# Side-chain replacements in a minibinder against proteasome subunit alpha type

The target is a proteasome subunit alpha type from Bilateria.

Target sequence: MFRNQYDNDTTTWSPQGRLFQVEYAMEAVKQGAATVGLKGTDYAVLAALCRTSKDTNTLQRKIMPVDDHVGMSIAGLTADARVVCQYMRTECMAYRHSYNAEFPVRRLVSNLGNKLQTTTQRYDRRPYGVGLLVAGYDEQGPHIYQVMPTANVLNCKAMAIGSRSQSARTYLERNMESFEDCDMDELICHAIQAIRGSLGSDDVENLTINVAIVGKDVPFKMFTEAENQKYVKLVKAMDPPLEADHDPLSEEGMSDDDMTDHGPSSSGVPPNDTSDMETTASTGGSDAH

Starting minibinder sequence: MSSKNLDEIISALQEIAKKYLFSFAEEEDDEDVLEELLELWLNEMIKVEKSKNPKEAFEEHLKEIEKILEKHGEDPNTEEFKELKEEVKNL

This is the structural model for those sequences.
């Protein structure tokens, strides 16, 4: 009754197929909408791009609360993320029941890494096609962890994953030494600046994002749309208006076109002159450098 | 000229599939469609690799992609998808 080594459709498996499945899961992460996470002295912030907002404020699609002190953002398959989130929620509830305390974030993500390792070793034909940024706060301060389909767990000061995330990682690397000196508002603006780089443009015109924060005296909180727009406006006000030739109102759609509005048609669109009437005189240059 | 090495054909199909996935990810603005395509890709590439005829198995995968696109009211006849089909045919 041995079916391994037979390469018939659904009845066989091979060790080589398992290795490729992990590679495929990593590619699913790379194609997911980008997310960033960063921490300072007292707070950790998550930001995530949303491609389509079909329902009301479906913040849970990209950012998911786990417990009062911890939550996560995801890149890749949302269905797989829900399974992982449920595991973490169950672990946090069990810890509270046994110890009457919040689950230390490091130990929580270590348990998750072991869970993911075990899953890739089962008869299961595929690993989870999702990468996570876990943000939390406990007695050791704020935390950011990257958790990938390889079961690797990485402790980070800042990280970006998903589609076009290298620009966000570059921004984070250039600025992370200042994060320990940032207040809450400054950290949130840094997160938005970083994820803005994943659009392939400096424009933040109609950025649809999810934001969450956790930290000292701040339980894990997902932002409302009004809160998102407040910080998007602050970030946009930091843009330097000094390049007259590169007027923001005429070039604002450029990176979004790379990601969002290219499917049906055509590029050949002339520079549109529907410049936003409101974009004048923004002098709050970007001084995140 | 033409090598019948299955590993070379499978490797070429993997490269084509990744190229296609990147093209869809850049153009697809509906996250539900993108996630369904990613899940299909994750599940189905192993079947291609195990097949006695990987090219034929990949052509079935392309039909499943068309079904997903049509299910969501999208036109599968894009330039990128046409180029992908041609690359597969020329293997």
């Amino acid at each position: 009754m041995f079916r391994n080594q037979y390469d018939n459709d659904t009845t066989t498996w091979s060790p080589q197929g398992r290795l490729f499945q992990v590679e495929y899961a990593m590619e699913a992460v790379k194609q997911g909408a980008a997310t960033v996470g960063l921490k300072g002295t007292d707070y950790a912030v998550l930001a995530a791009l949303c491609r389509t907002s079909k329902d009301t404020n479906t913040l849970q699609r990209k950012i998911m609360p786990v417990d009062d002190h911890v939550g996560m953002s995801i890149a890749g398959l949302t269905a797989d993320a829900r399974v992982v989130c449920q595991y973490m929620r169950t672990e946090c509830m069990a810890y509270r029941h046994s110890y009457n305390a919040e689950f230390p974030v490091r130990r929580l993500v270590s348990n998750l890494g072991n869970k993911l390792q075990t899953t890739t070793q089962r008869y299961d034909r595929r690993p989870y096609g999702v990468g996570l940024l876990v943000a939390g706060y406990d007695e050791q301060g704020p935390h950011i962890y990257q958790v990938m389909p390889t079961a690797n767990v990485l402790n980070c000061k800042a990280m970006a994953i998903g589609s076009r995330s290298q620009s966000a990682r570059t921004y984070l690397e250039r600025n992370m030494e200042s994060f320990e000196d940032c207040d809450m508002d400054e950290l949130i603006c840094h997160a938005i600046q970083a994820i803005r780089g994943s659009l392939g443009s400096d424009d933040v015109e109609n950025l649809t994002i999810n934001v969450a924060i956790v930290g000292k005296d701040v339980p894990f909180k997902m932002f409302t749309e009004a809160e998102n727009q407040k910080y998007v406006k602050l970030v946009k006000a930091m843009d330097p208006p000094l390049e007259a030739d590169h007027d923001p109102l005429s070039e604002e759609g450029m990176s979004d076109d790379d990601m969002t509005d290219h499917g049906p048609s055509s590029s050949g669109v002339p520079p549109n002159d529907t410049s936003d009437m409101e974009t004048t005189a923004s002098t709050g240059g970007s001084d995140a450098h | 000229m033409s090598s019948k090495n299955l590993d070379e054909i499978i490797s070429a199909l993997q490269e084509i599939a990744k190229k296609y996935l990147f093209s869809f990810a850049e153009e697809e603005d509906d996250e539900d469609v993108l996630e369904e395509l990613l899940e299909l890709w994750l599940n189905e590439m192993i079947k291609v690799e195990k097949s006695k005829n990987p090219k034929e198995a990949f052509e079935e995968h392309l039909k499943e992609i068309e079904k997903i696109l049509e299910k969501h009211g999208e036109d599968p006849n894009t330039e990128e998808f046409k180029e992908l089909k041609e690359e597969v045919k020329n293997l």

However plausible they seem, all structures and binding effects described here are predicted, not measured.

## E39S+E44Q

The mutant E39S+E44Q, in helix 2 of the binder, leaves predicted binding about the same as that of the starting design, which remains the template. E39 rests against target L77 and forms a salt bridge with target R126. The short, neutral serine keeps the leucine contact but loses the bridge, and the pose shifts. Position 44 makes no lasting contact as either glutamate or glutamine. The bridge from position 39 therefore appears dispensable.

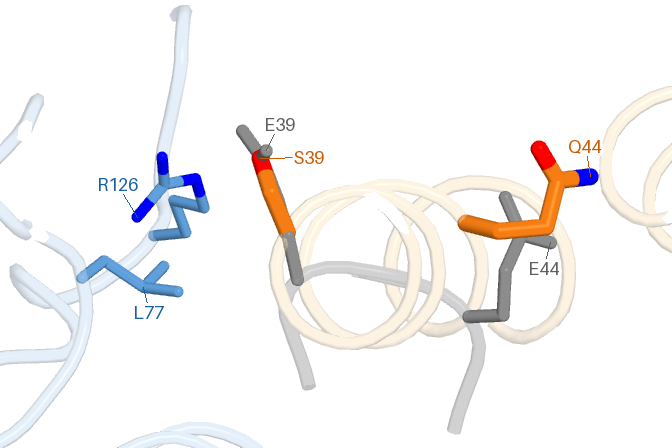
E39S+E44Q with target L77 and R126, showing old side chains in gray, new ones in orange and target residues in blue. Throughout, dashed lines are the polar contacts of just the one model drawn; the text counts only contacts that most of the models share.

## E27D+E49F

E27D+E49F is predicted to be harmless but brings no gain, so the template is unchanged. Binder position 27, in helix 1, does not engage the target in either form. In helix 2, E49 lies against target F20 and Y24 and hydrogen-bonds to the tyrosine. Phenylalanine cannot make that bond and, in a shifted pose, retains only F20, which suggests that the link from position 49 to Y24 is not essential.

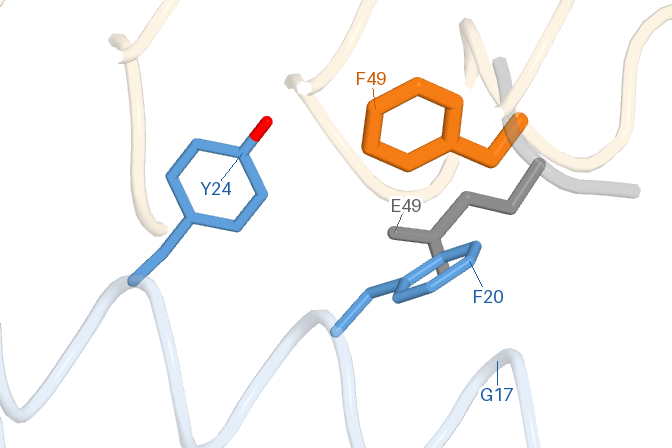
E49F with target G17, F20 and Y24.

## E39D+L42Y

Predicted binding is far weaker for E39D+L42Y, and the mutant is discarded. In the template, these helix 2 residues occupy neighboring sites: E39 meets target L77 and R126, while L42 nestles among target Y24, A25 and R126. The mutant cannot be placed reliably on the target, so its contacts are unknown. A bulky tyrosine may not fit where leucine sits, although a cost from shortening the acid at position 39 cannot be excluded.

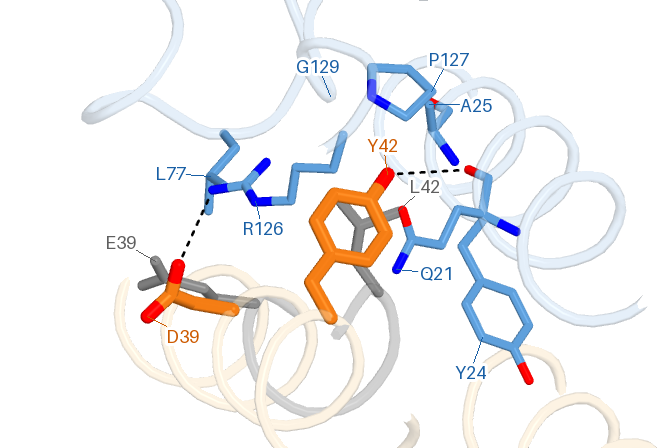
E39D+L42Y with target residues including Y24, A25, L77 and R126.

## L21I+E49Q

The predicted effect of L21I+E49Q is neutral, and neither replacement is kept. In helix 1, L21 touches target Q31, a contact that the β-branched isoleucine does not maintain. Q49 leaves target F20 and Y24 for target G17, lying against it and hydrogen-bonding to its backbone. Position 49 again seems able to change partners at little cost.

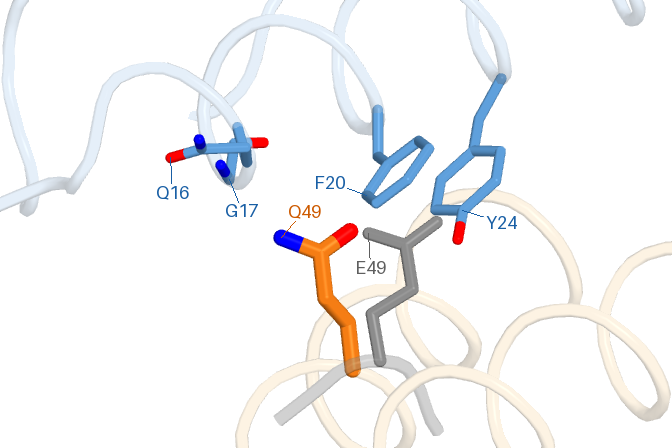
E49Q beside target Q16, G17, F20 and Y24.

## D29Q+L38M

D29Q+L38M is neither a better nor a poorer predicted binder, and the template stands. D29, in the loop between binder helices 1 and 2, only grazes target R51 and T52, and glutamine finds no stable partner there. In helix 2, M38 covers target A28 and Q31 as leucine does, despite a shift in pose. A flexible hydrophobic side chain of similar size appears to serve equally well.

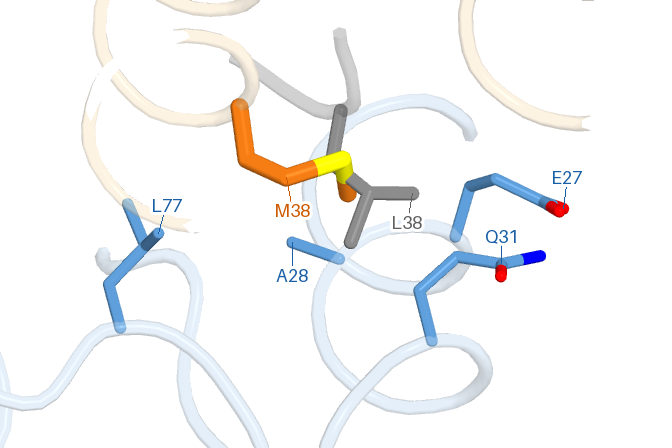
L38M with target E27, A28, Q31 and L77.

## F22K

The single replacement F22K, in helix 1, is predicted to be helpful, and this mutant becomes the template. The phenylalanine ring lies against target E27 and Q31, whereas lysine only brushes them. Elsewhere, binder D29 gains a salt bridge with target K54. A flexible, positive side chain may suit this polar, acidic patch better than an aromatic ring does. K22 forms no salt bridge of its own, however, so its direct contacts do not explain the gain.

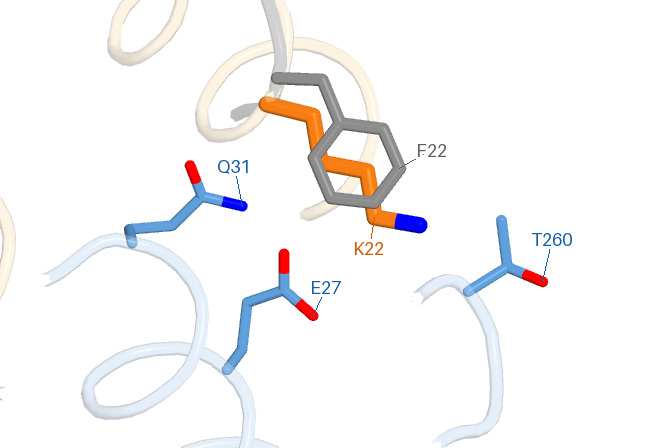
F22K with target residues including E27 and Q31.

## I10L+L42A

I10L+L42A has a strongly negative predicted effect relative to the F22K template and is not retained. Position 10, in helix 1, has no persistent contact before or after. Trimming L42 to alanine preserves contact with target R126 but gives up target Y24 and A25, and added packing of binder N43 against R126 does not compensate. Lost hydrophobic contact at position 42 is the likelier cause, though I10L could also disturb the binder's own fold.

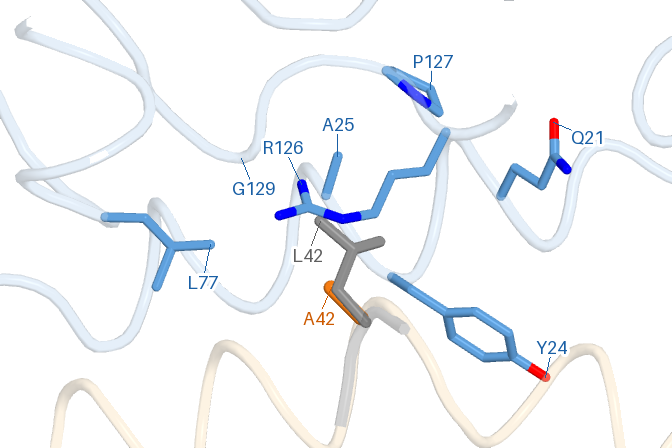
L42A amid target residues including Q21, Y24, A25 and R126.

## E31Y+N43E

E31Y+N43E, in helix 2, is a poorer predicted binder than the template and is set aside. E31 contacts target Q60 and forms salt bridges with target R51 and K62. Tyrosine still touches R51 and Q60 and hydrogen-bonds to the backbone of target G76, but cannot pair with the charges. E43 exchanges asparagine's hydrogen bond to target R126 for packing and a salt bridge.

The changes spread further: binder D29, D32 and E35 lose their links to target K54, Q60 and K62, respectively, while binder E74 gains a bridge to K54. Disruption of this polar network plausibly outweighs the new interactions.

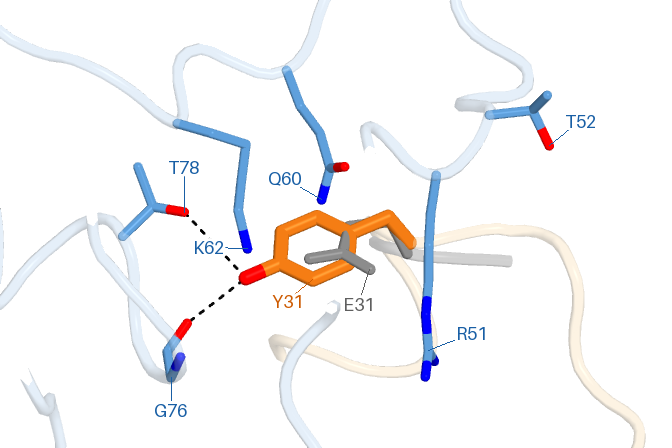
E31Y with target residues including R51, Q60, K62 and G76.

## K18L+N43D

With K18L+N43D, predicted binding is stronger, and both replacements join F22K in the template. In helix 1, K18 forms a salt bridge with target E23 and touches target E27. Leucine instead settles against target F20, E23 and Y24, offering a nonpolar surface to the aromatic rings. D43 replaces the hydrogen bond to target R126 with packing and a salt bridge.

The pose shifts so that binder Q14 and A17 gain contacts with Y24, and binder E15 with F20, while binder D29 and D30 lose contacts with target K54, and binder E31 with target Q60. Closer engagement of helix 1 is a plausible source of the gain, but neither replacement is tested alone. The similar R126 bridge in E31Y+N43E shows that such a pairing does not guarantee improvement.

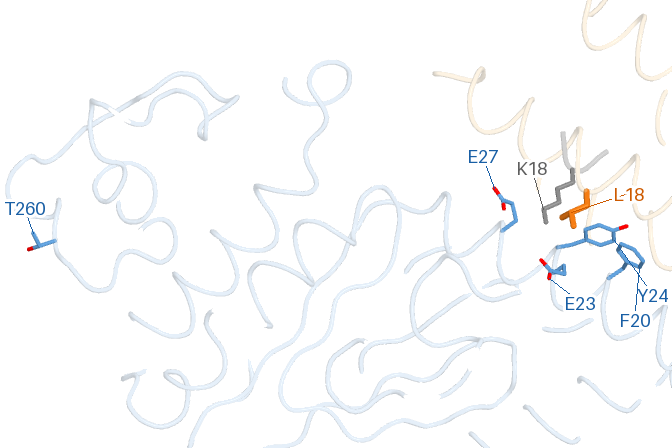
K18L with target residues including F20, E23, Y24 and E27.

## E31R+E35A

E31R+E35A is predicted to be very harmful, leaving the template as it is. Early in helix 2, E31 pairs with target R51, while E35 leans on target L77 and hydrogen-bonds to both the backbone and side chain of target T78. R31 loses the salt bridge and, although it hydrogen-bonds to target Q31, brings its positive charge near target R164. A35 loses the bonds to T78 and scarcely reaches L77. Charge repulsion and lost hydrogen bonding may both contribute.

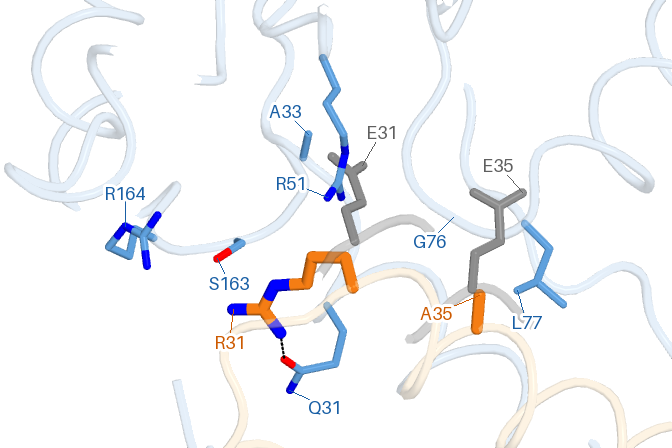
E31R+E35A with target residues including Q31, R51, L77 and R164.

## E8K+S11T

The predicted effect of E8K+S11T is positive, and both helix 1 replacements enter the template. Position 8 has no regular target partner with either charge. S11 hydrogen-bonds to target Q16, whereas threonine only skims target R3, Q16 and F20, so the local contacts do not account for the result.

Elsewhere, binder D7 gains a salt bridge with R3 and binder E31 a backbone hydrogen bond with target R51, although binder E39 now approaches the like charge of target D80. The benefit may be indirect and cannot be assigned to either replacement.

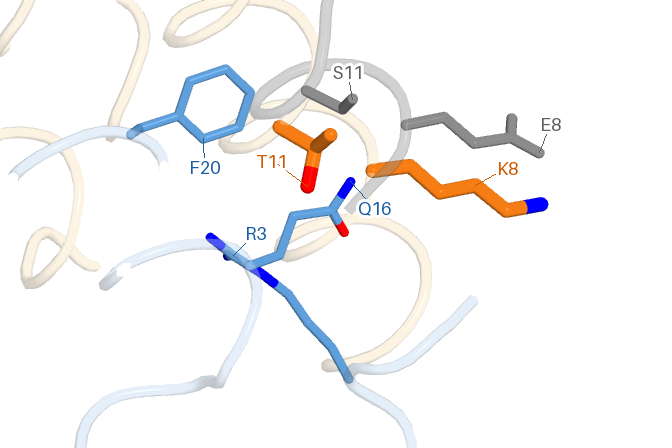
E8K+S11T with target R3, Q16 and F20.

## E39R+M45N

E39R+M45N, in helix 2, is a much poorer predicted binder and is dropped. R39 keeps the contact with target L77 and removes the like-charge pairing with target D80. N45 still touches target Y24 and adds target Q21, but presents a small polar amide where methionine offers a hydrophobic surface.

The binder's acidic residues also rearrange. D32 and E35 lose salt bridges to target R51, E31 loses its backbone hydrogen bond there, and D30 nears the negative target D55. New contacts from E31 to target K62 and from E35 to target T78 do not make up the difference. Poorer coverage of Y24 and a looser hold on R51 are both possible causes.

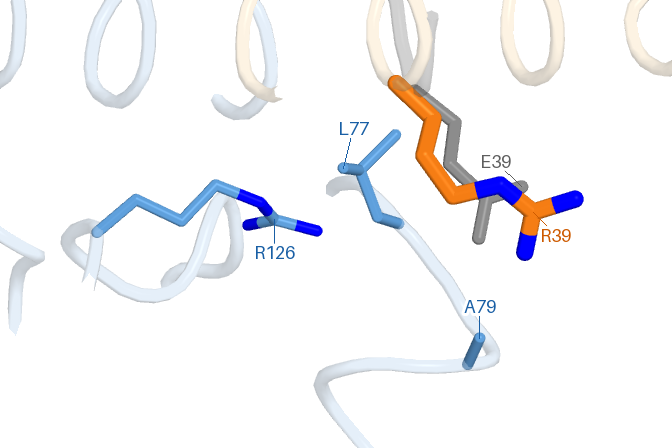
E39R beside target L77, A79 and R126.

## E15D

Predicted binding is weaker after the single replacement E15D in helix 1, so the template keeps glutamate. Both acids touch target F20, and aspartate even adds a salt bridge with target R18. The pose shifts, however, and binder Q14 loses a hydrogen bond to target Y24, binder D32 its bridge to target R51, and binder L38 its contact with target E27. The shorter side chain seems to gain a local interaction at the expense of the wider fit.

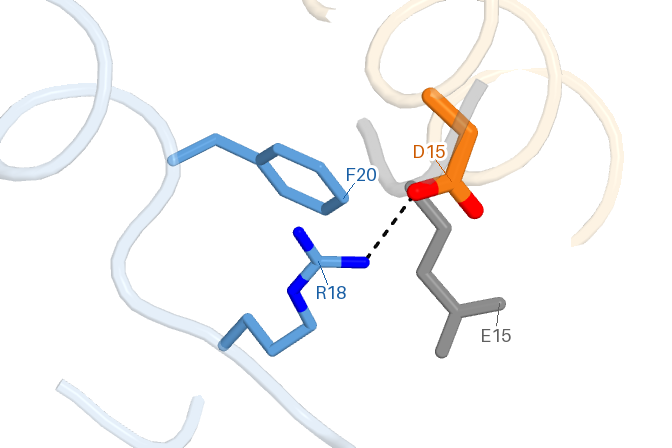
E15D with target R18 and F20.

## A17G+L34R

For A17G+L34R, the predicted effect is strongly negative, and the mutant is rejected. In helix 1, A17 sits against target Y24; glycine loses this contact and is also generally less favorable in a helix. In helix 2, L34 rests on target Q31. Arginine hydrogen-bonds to the backbone of that residue but places a positive charge near target R51.

In the shifted pose, binder D7, E15 and L18 lose contacts with target R3, F20 and E23, respectively. A less stable helix, charge repulsion or both could underlie these losses.

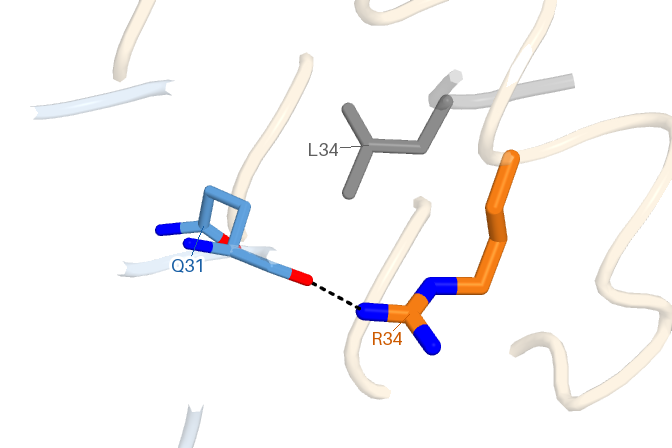
L34R beside target Q31.

## What the predictions favor

The best design overall carries E8K+S11T+K18L+F22K+N43D. Its predicted binding is far stronger than that of the starting design, and its interface is modelled with confidence.

Final sequence: MSSKNLDKIITALQEIALKYLKSFAEEEDDEDVLEELLELWLDEMIKVEKSKNPKEAFEEHLKEIEKILEKHGEDPNTEEFKELKEEVKNL

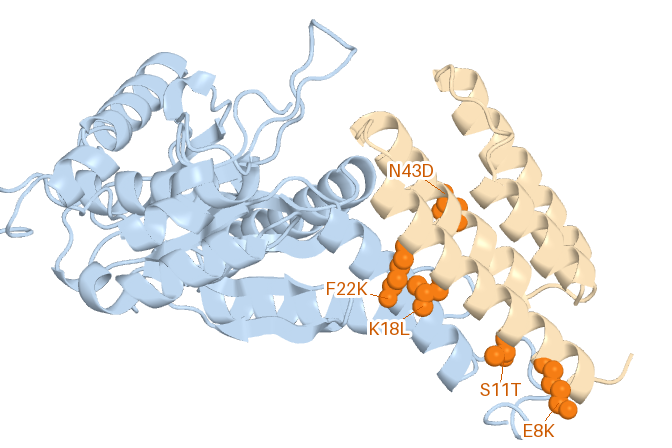
The whole final complex, with the target in pale blue, the binder in pale orange and side chains that differ from the start as orange spheres.

The predictions favor a largely hydrophobic face against the target helix bearing F20, Y24 and A28. Binder A17, L18, L21, W41, L42 and M45 gather around Y24, to which binder Q14 hydrogen-bonds, and binder L34 and L38 extend the face toward target Q31. Position 38 accepts leucine or methionine, while position 15 prefers glutamate to aspartate. Tyrosine or alanine at 42, asparagine at 45 and glycine at 17 are best avoided, although each is tested only alongside another replacement.

Around this face, acidic side chains suit the target's basic residues. Binder D7 and E49 pair with target R3, binder D30 with target K54, binder D32 and E35 with target R51, and binder D43 with target R126. Glutamate is worth keeping at binder position 31, beside R51, and at 35, where it also hydrogen-bonds to target T78. Every mutant with arginine at binder position 31, 34 or 39 is a far poorer predicted binder, again with a second replacement present.

In the starting design, position 39 tolerates serine and position 49 tolerates phenylalanine or glutamine, while position 22, near target E27, prefers lysine to phenylalanine. Overall, the predictions favor well-fitted nonpolar side chains around target Y24, bordered by acids facing target R51 and R126, with no added positive charge near those arginines.